The target was Activator of Hsp90 ATPase homologue 1/2-like C-terminal domain-containing protein, from unclassified Elusimicrobiota.

Target sequence: MAHRRPPAADIRFAAFVKAKPEDVYRSLTSARELCVWWLDRAETDARNTGRVRMVWPARKATKDARRQRGQEVSGVFVDLDPGRKVAWMLDEGSRAEGVPPLVSLFIEKAPRGSQVTLIHAGFPGAASKAKLRDRYRQSWEDCVAKLKLYLDQGKLCKEDVLTLADVELLRRAGRRR

Starting minibinder sequence: MKNLTENQKETVKKLLEYVDSEEYGYSEELKKTIRKTIDALVVFFAENPGLVFSDEELDSFKDMLDSQKEYIKK

Computed backbone of the complex, before any changes:
């Protein structure tokens, strides 16, 4: 049956951010704002089927952190719903064979902020593809972590690859002032 | 006029047939979202004529479309 793919291969991150849904949406669709917290350069036409171009800063891998993927990626926005959903289809070139193109971020209002859920579904479940999935999982955790750092604290960390645990440590350090 | 390769046209056709199949029982709101997603895929394919979906990638895309069920709240 075509519907029997195991969900464990999907990339999923959820994080609470201290920002209104409208601000989360703008942070994900404004070229200027994307360049503040995430990208080196961006061009966005924030409407359904509008083009998006994203250029990430180049980063060298460290011992346990992956090189940030994708020097330049193009795509289209998909089914935008202001304050509720940002999604796009991205092509990272032929090197990314087997990568599903659709990435979705869902935004739900929550007390004192928003719950953001990133889904990159449709990766093959085969063990031979685990390294590919892990590479993308790290890249998307980095994205969500940077978004959370930016929206919660107004802080930027574009030069490193972050985990959500890193953001928690930075929050605790800031509280100790 | 769409500027798709024959492989890309076949992929879009298979996805539209999948969405319209009664076997999967998509709600009208989910079908509407999925059709918008397929419209975006057509634009994406037109800008990437070297992009070819294998049968495995097509199945993966169907799984990705199905994942939207839990997040459509209209």
């Amino acid at each position: 049956m075509a519907h029997r793919r195991p969900p464990a291969a999907d990339i999923r991150f959820a994080a609470f951010v201290k920002a209104k849904p409208e601000d989360v949406y703008r942070s994900l669709t404004s070229a200027r704002e994307l360049c503040v917290w995430w990208l080196d350069r961006a061009e966005t036409d924030a409407r359904n089927t509008g083009r998006v171009r994203m250029v990430w800063p180049a980063r060298k891998a460290t011992k346990d952190a992956r090189r940030q993927r994708g020097q330049e990626v193009s795509g289209v926005f998909v089914d935008l719903d202001p304050g509720r959903k940002v999604a796009w289809m991205l092509d990272e070139g032929s090197r990314a064979e087997g990568v599903p193109p659709l990435v979705s971020l869902f935004i739900e209002k929550a007390p004192r902020g928003s719950q953001v859920t990133l889904i990159h579904a449709g990766f093959p479940g085969a063990a031979s593809k685990a390294k590919l999935r892990d590479r993308y999982r790290q890249s998307w955790e980095d994205c969500v972590a940077k978004l959370k750092l930016y929206l919660d604290q107004g802080k930027l960390c574009k030069e490193d690859v972050l985990t959500l645990a890193d953001v928690e440590l930075l929050r605790r350090a800031g509280r100790r002032r | 006029m769409k500027n798709l390769t024959e492989n890309q046209k076949e992929t879009v056709k298979k996805l539209l047939e999948y969405v319209d199949s009664e076997e999967y029982g998509y709600s009208e709101e989910l079908k509407k979202t999925i059709r918008k997603t397929i419209d975006a895929l057509v634009v994406f394919f037109a800008e990437n004529p070297g992009l070819v979906f294998s049968d495995e990638e097509l199945d993966s895309f169907k799984d990705m479309l199905d994942s939207q069920k839990e997040y459509i709240k209209k």

All structures and binding outcomes described here came from computation, not from experiment.

The first step introduced Y24H/N48L/D63L into the starting binder. In the loops, Y24 had no persistent target contact and N48 grazed target D91, while D63 in helix 3 formed a salt bridge with target R5. Under these changes, the predicted interface became far weaker. The variant could not be placed reliably on the target. Losing the charge pair may have contributed, but its effect was not isolated.

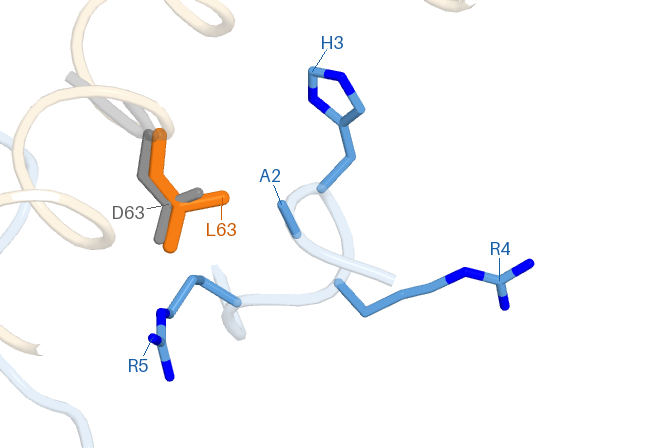
D63L near target R4 and R5, with the variant overlaid on the parent's pose (old side chain gray, new side chain orange, target residues blue). Each close-up shows one of several predicted models, with close polar atoms joined by dashes; the description keeps to bonds found in a majority of the models.

The starting design remained the parent for E57D/M64Y, both in helix 3. E57 made no lasting contact, whereas M64 lay against target P101, L102 and A121. Under this pair, modelled binding was worse, and no dependable pose emerged. A rigid aromatic ring may have fitted poorly where flexible methionine had lain.

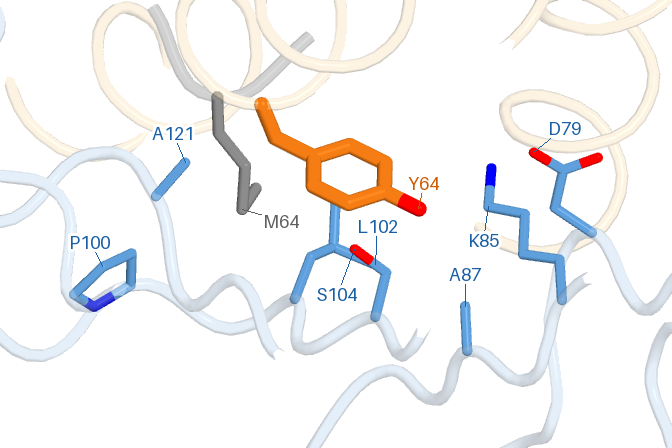
M64Y among target residues including P100, L102 and A121.

Y24S/V43A altered the noncontacting loop residue Y24 and shortened V43, which rested on target T49 from helix 2. Put simply, the pair was predicted to make the binder stick far less tightly. Its placement was uncertain, although alanine would plausibly have offered too little surface to cover T49.

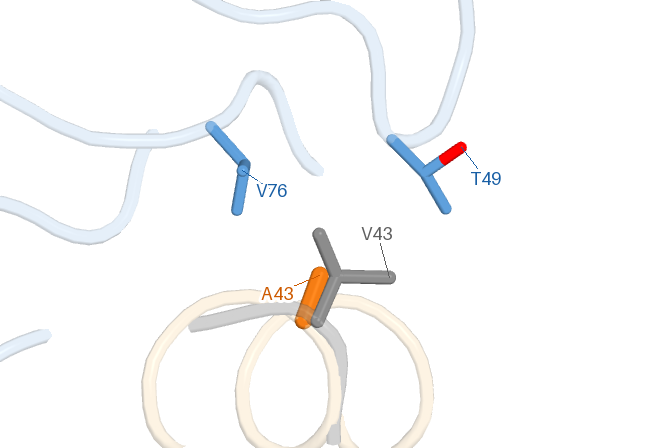
V43A beside target T49 and V76, with the variant overlaid on the parent's pose.

E56Q/K74R changed two peripheral residues: E56 in helix 3 brushed target R5, and the terminal K74 brushed target R84. The changes rendered the binder less potent in predicted binding. Q56 lay marginally against target P124, and R74 against target E108. Such faint contacts did not explain the decline.

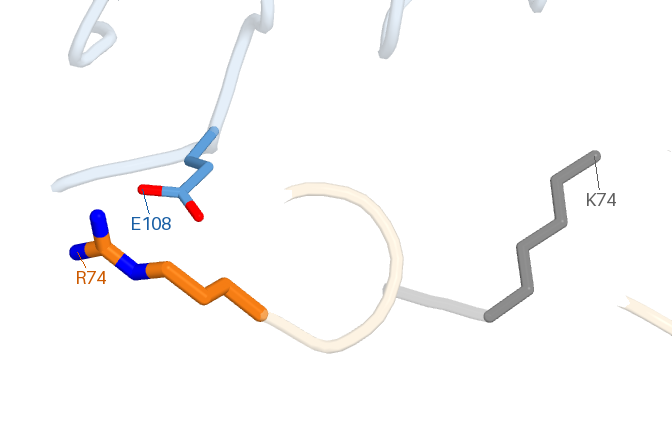
K74R near target E108, with the parent binder overlaid on the new pose.

E56K/E57I reversed the charge at position 56, near target R5, and made its noncontacting neighbour hydrophobic. Computed affinity after this step stood below that of the parent. No reliable pose was obtained, so an electrostatic penalty from removing acidic side chains near R5 remained conjecture.

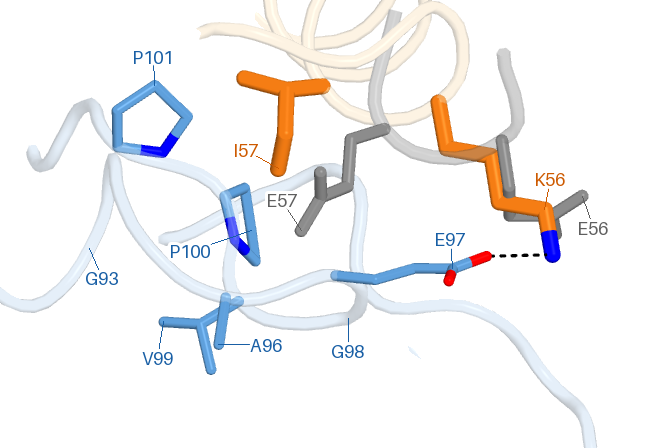
E56K/E57I with target G93 and the stretch from A96 to P101.

T37I/M64Q/Q68Y spanned both contacting helices. T37 in helix 2 sat on target V78, M64 lay against target P101, L102 and A121, and Q68 in helix 3 hydrogen-bonded to target K85. In predicted binding, this step was a large improvement, and the variant became the parent. I37 stayed on V78, presumably a better nonpolar match than threonine. Q64 contacted target P100, L102 and A121 and hydrogen-bonded to the L102 and A121 backbone, which suits an amide far better than a thioether. Y68 covered target L102 and F106 and hydrogen-bonded to target S104. Each offered a plausible gain, but none could be credited alone.

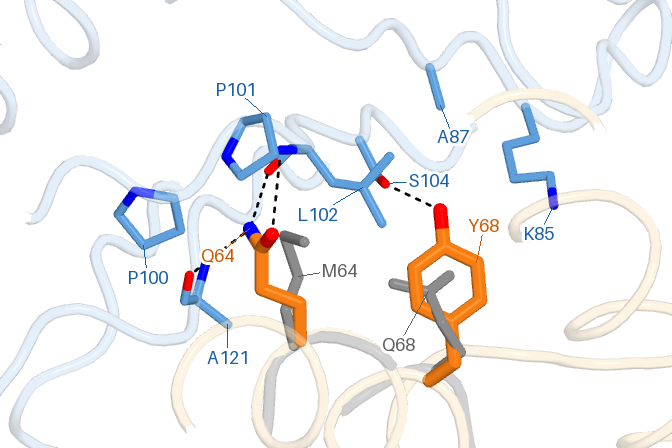
M64Q/Q68Y with target residues including K85, L102, S104 and A121.

E56R/Y68M/I72V followed in helix 3. In the new parent, E56 had no stable partner, Y68 engaged target L102, S104 and F106, and I72 skimmed target K85 and F106. Under these changes, the modelled interface became much weaker, with no trustworthy pose. Removal of the tyrosine ring and its hydrogen-bonding hydroxyl was a likely contributor.

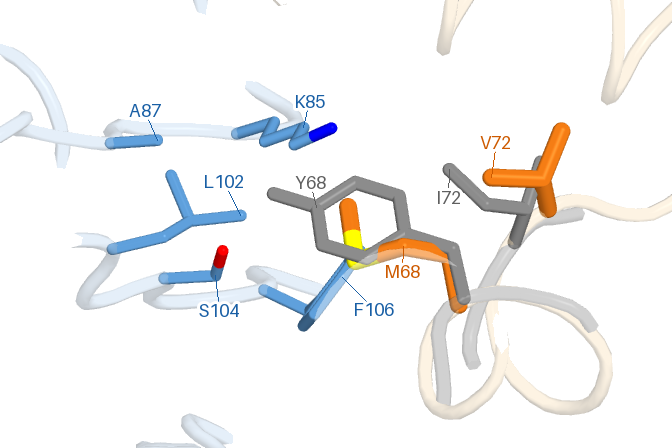
Y68M/I72V facing target K85, L102, S104 and F106.

Y24L/D63S replaced Y24, still without a regular contact, and D63, which in this parent only grazed target R4 and G122. Under this pair, predicted binding was essentially unaffected, and the parent was retained. L24 found no partner and S63 lightly touched G122, suggesting that neither original side chain contributed much in this background.

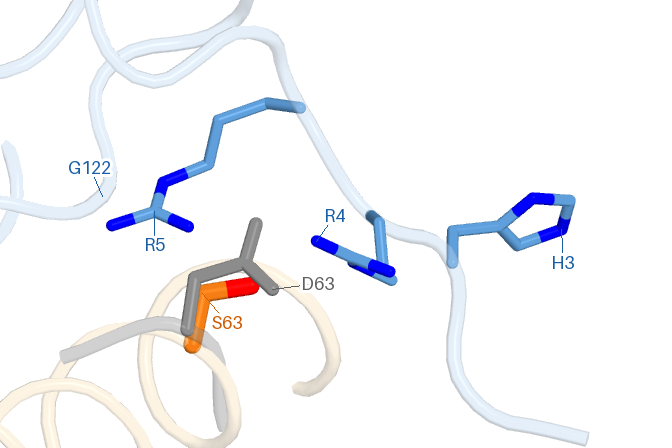
D63S near target H3, R4, R5 and G122.

S60N/F61L altered adjacent helix 3 residues. S60 hydrogen-bonded to the backbone of target G122, and F61 pressed against target M89 and P101. In short, the binder was expected to hold the target far less tightly. N60 merely brushed target G122 and P124, and L61 kept only slight contact with P101, although binder D63 gained contact with target H3. The lost hydrogen bond and reduced nonpolar packing probably outweighed that gain.

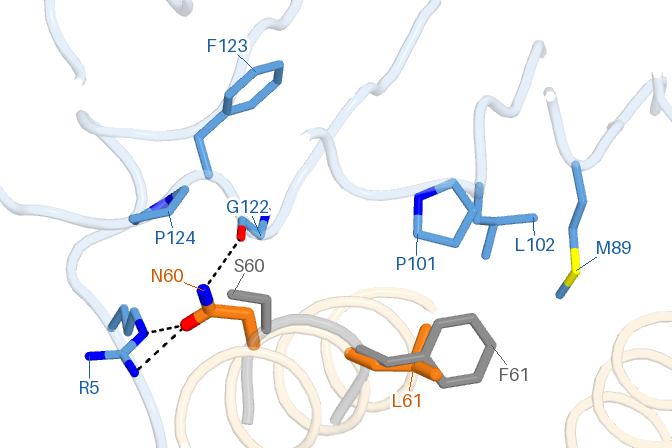
S60N/F61L with target residues including M89, P101, G122 and P124.

F44Y/K73N added a hydroxyl to F44, which lay across target M89, L90, D91 and P101 from helix 2, and replaced the noncontacting loop residue K73. The pair rendered the binder far less potent in modelled binding. Y44 touched target V76 and M89, and N73 remained unengaged. Binder I37 slipped from target V78 to D79, and binder Y71 reached target T117, while binder E47 and N48 lost target R51 and D91, respectively. The hydroxyl may have been hard to accommodate on this largely nonpolar patch, displacing helix 2.

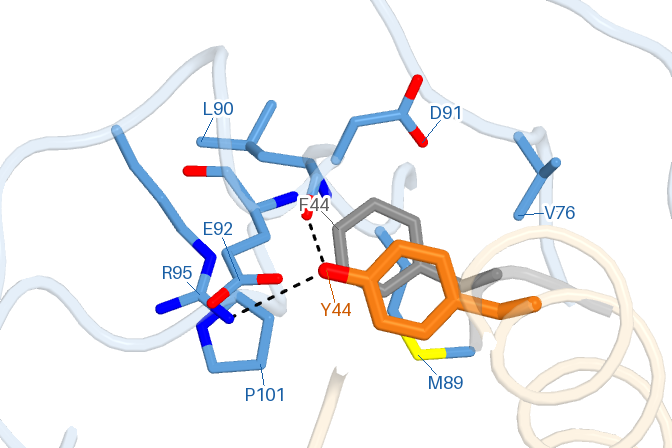
F44Y among target residues including V76, M89, D91 and P101.

L41T/F44A shortened both F44 and its helix 2 neighbour L41, which shared target M89 as a partner. Predicted affinity afterwards stood far below that of the parent. The variant had no well-defined placement, plausibly because too little hydrophobic bulk remained to cover M89.

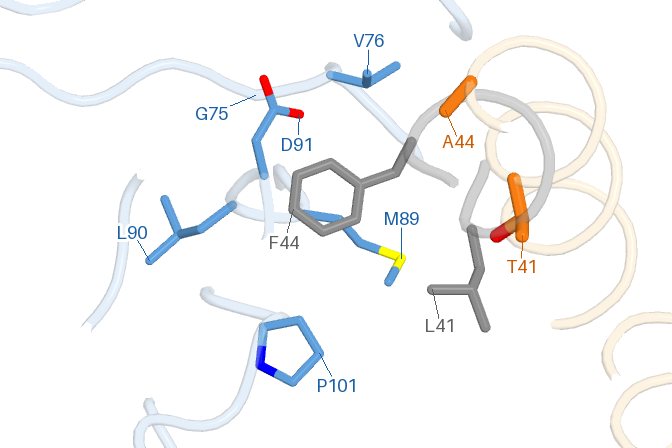
L41T/F44A opposite target V76, M89, L90 and P101.

I37L/I72R exchanged the isoleucine on target V78 and the one at the edge of target K85 and F106. For computed binding, this step was a large regression from the parent, and it yielded no credible pose. Altered branching over V78, or a positive charge beside K85, could have been responsible.

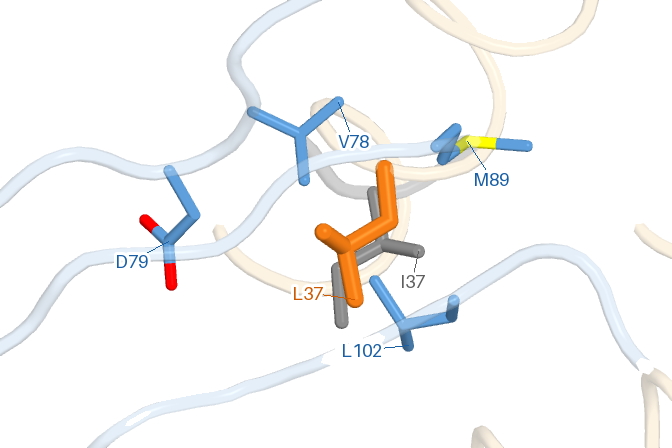
I37L with target V78, D79, M89 and L102.

I37V/V43Q changed the helix 2 residues resting on target V78 and T49, respectively. Under this pair, the predicted interface became far weaker. Q43 still lay on T49, but V37 left V78 and only skimmed target D79, M89 and L102. Valine may have lacked the reach of isoleucine, although a cost from the polar Q43 could not be excluded.

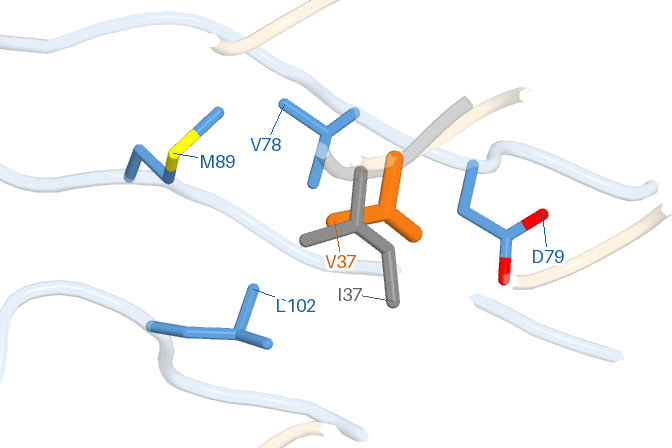
I37V with target V78, D79, M89 and L102.

I37L/Q64F again replaced the residue on target V78, together with the glutamine bonded to the backbone of target L102 and A121. Under these changes, computed binding was much worse, and the pose was unresolved. A phenylalanine side chain cannot supply those hydrogen bonds, and tyrosine here had also accompanied a decline. However, I37L had likewise appeared in a poorer variant, so either change could have mattered.

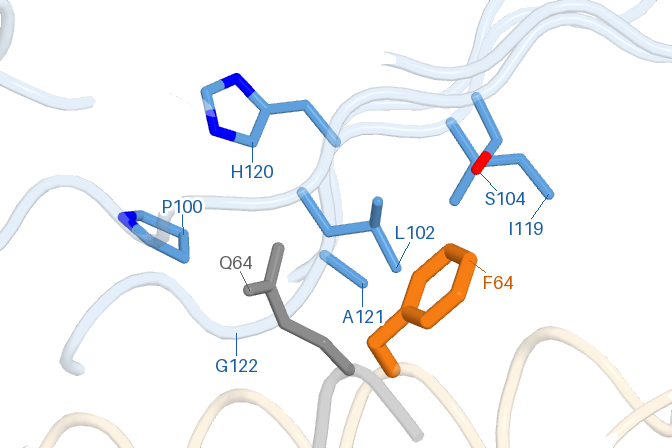
Q64F among target residues including P100, L102, I119 and A121.

S67W/Y71M lay toward the end of helix 3. S67 lightly touched target D10, I119 and A121, while Y71 rested against target R12, F106 and I119. Put simply, the pair made the binder stick far less tightly in the prediction. W67 nevertheless hydrogen-bonded to D10 and contacted R12, I119 and A121, and M71 lay on target F106, T117 and I119. These contacts did not account for the loss, though the bulky indole may have crowded the helix against the target.

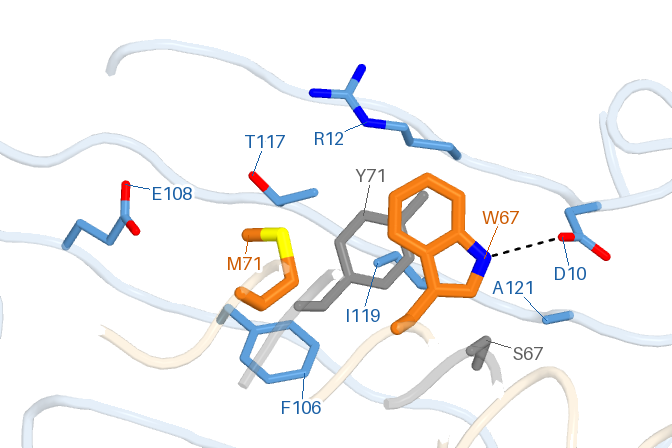
S67W/Y71M with target residues including D10, R12, F106 and I119.

V52K/Y71M paired the same replacement of Y71, on target R12, F106 and I119, with a change at V52, a loop residue lacking a steady partner. Predicted affinity stood above that of the parent, and both changes were carried forward. K52 remained unengaged, and M71 kept F106 and I119 but not R12. Binder Y68 gained target D79, while binder N48 lost target D91. Flexible methionine plausibly suited the nonpolar F106 and I119 surface, which pointed to S67W as the liability in the preceding step. An indirect benefit from K52 remained possible.

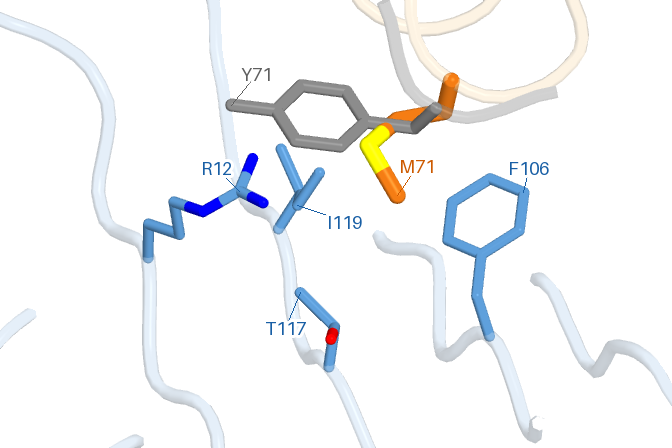
Y71M beside target R12, F106, T117 and I119.

F44L/F53M was made in this updated parent, where F44 covered target G75, M89, L90, D91 and P101, and the loop residue F53 grazed P101. In modelled binding, the step was an improvement on the parent, and both changes were kept. The pose shifted: L44 contacted target G75, V76, M89, D91 and P100, and binder M53 and L41 also settled against P100. Binder N48 gained a hydrogen bond to target D91, and binder E57 gained one to the backbone of target G98. In exchange, binder E56, S60 and F61 lost their respective interactions with target P124, G122 and P101. Leucine may have preserved the nonpolar bulk that alanine lacked without the hydroxyl of tyrosine, but its effect was not separated from that of F53M.

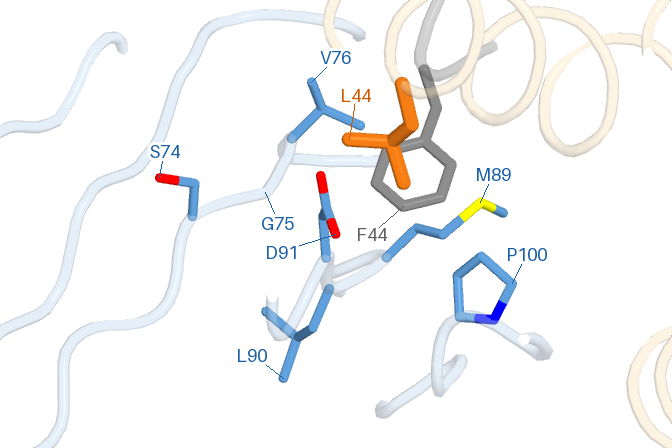
F44L among target residues including G75, V76, M89, D91 and P100.

The best design overall thus carried T37I/F44L/V52K/F53M/M64Q/Q68Y/Y71M. Its interface was modelled with confidence, and it was predicted to bind far better than the starting design.

Final sequence: MKNLTENQKETVKKLLEYVDSEEYGYSEELKKTIRKIIDALVVLFAENPGLKMSDEELDSFKDQLDSYKEMIKK

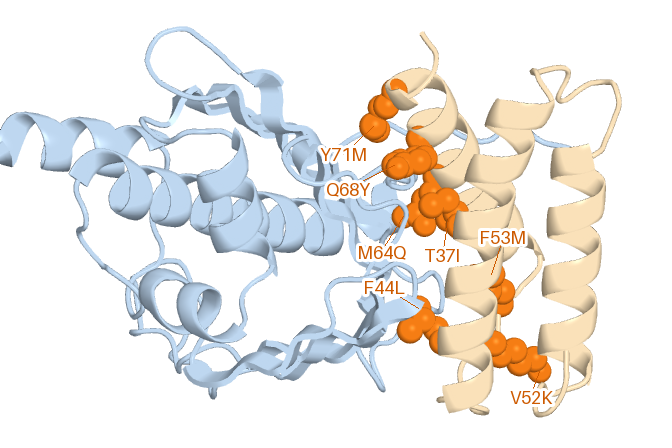
The whole final complex, with the target pale blue, the binder pale orange and side chains differing from the start shown as orange spheres.

Taken together, the predictions favored a nonpolar helix 2 face against the target's strands. Binder I37 lay on target V78, binder A40, L41 and L44 surrounded target M89, and binder V43 covered target T49 and V76. At the margin, binder E47 paired with target R51, and binder N48 bonded to target D91. On helix 3, they favored an aromatic F61 against target M89, a glutamine at 64 bonding to the target backbone around L102, and a methionine at 71 on target F106 and I119. Tyrosine at 68 combined packing on target L102 with hydrogen bonds, ultimately to target D79 and K85.

The predictions disfavored variants with leucine or valine at binder position 37, small or polar replacements at 41 and 43, alanine or tyrosine at 44, aromatic rings at 64, tryptophan at 67, methionine at 68, or S60N/F61L. Because changes always came in combination, these preferences were inferences. Broadly, the modelled target preferred well-fitted hydrophobic side chains and well-placed hydrogen bonds to added bulk.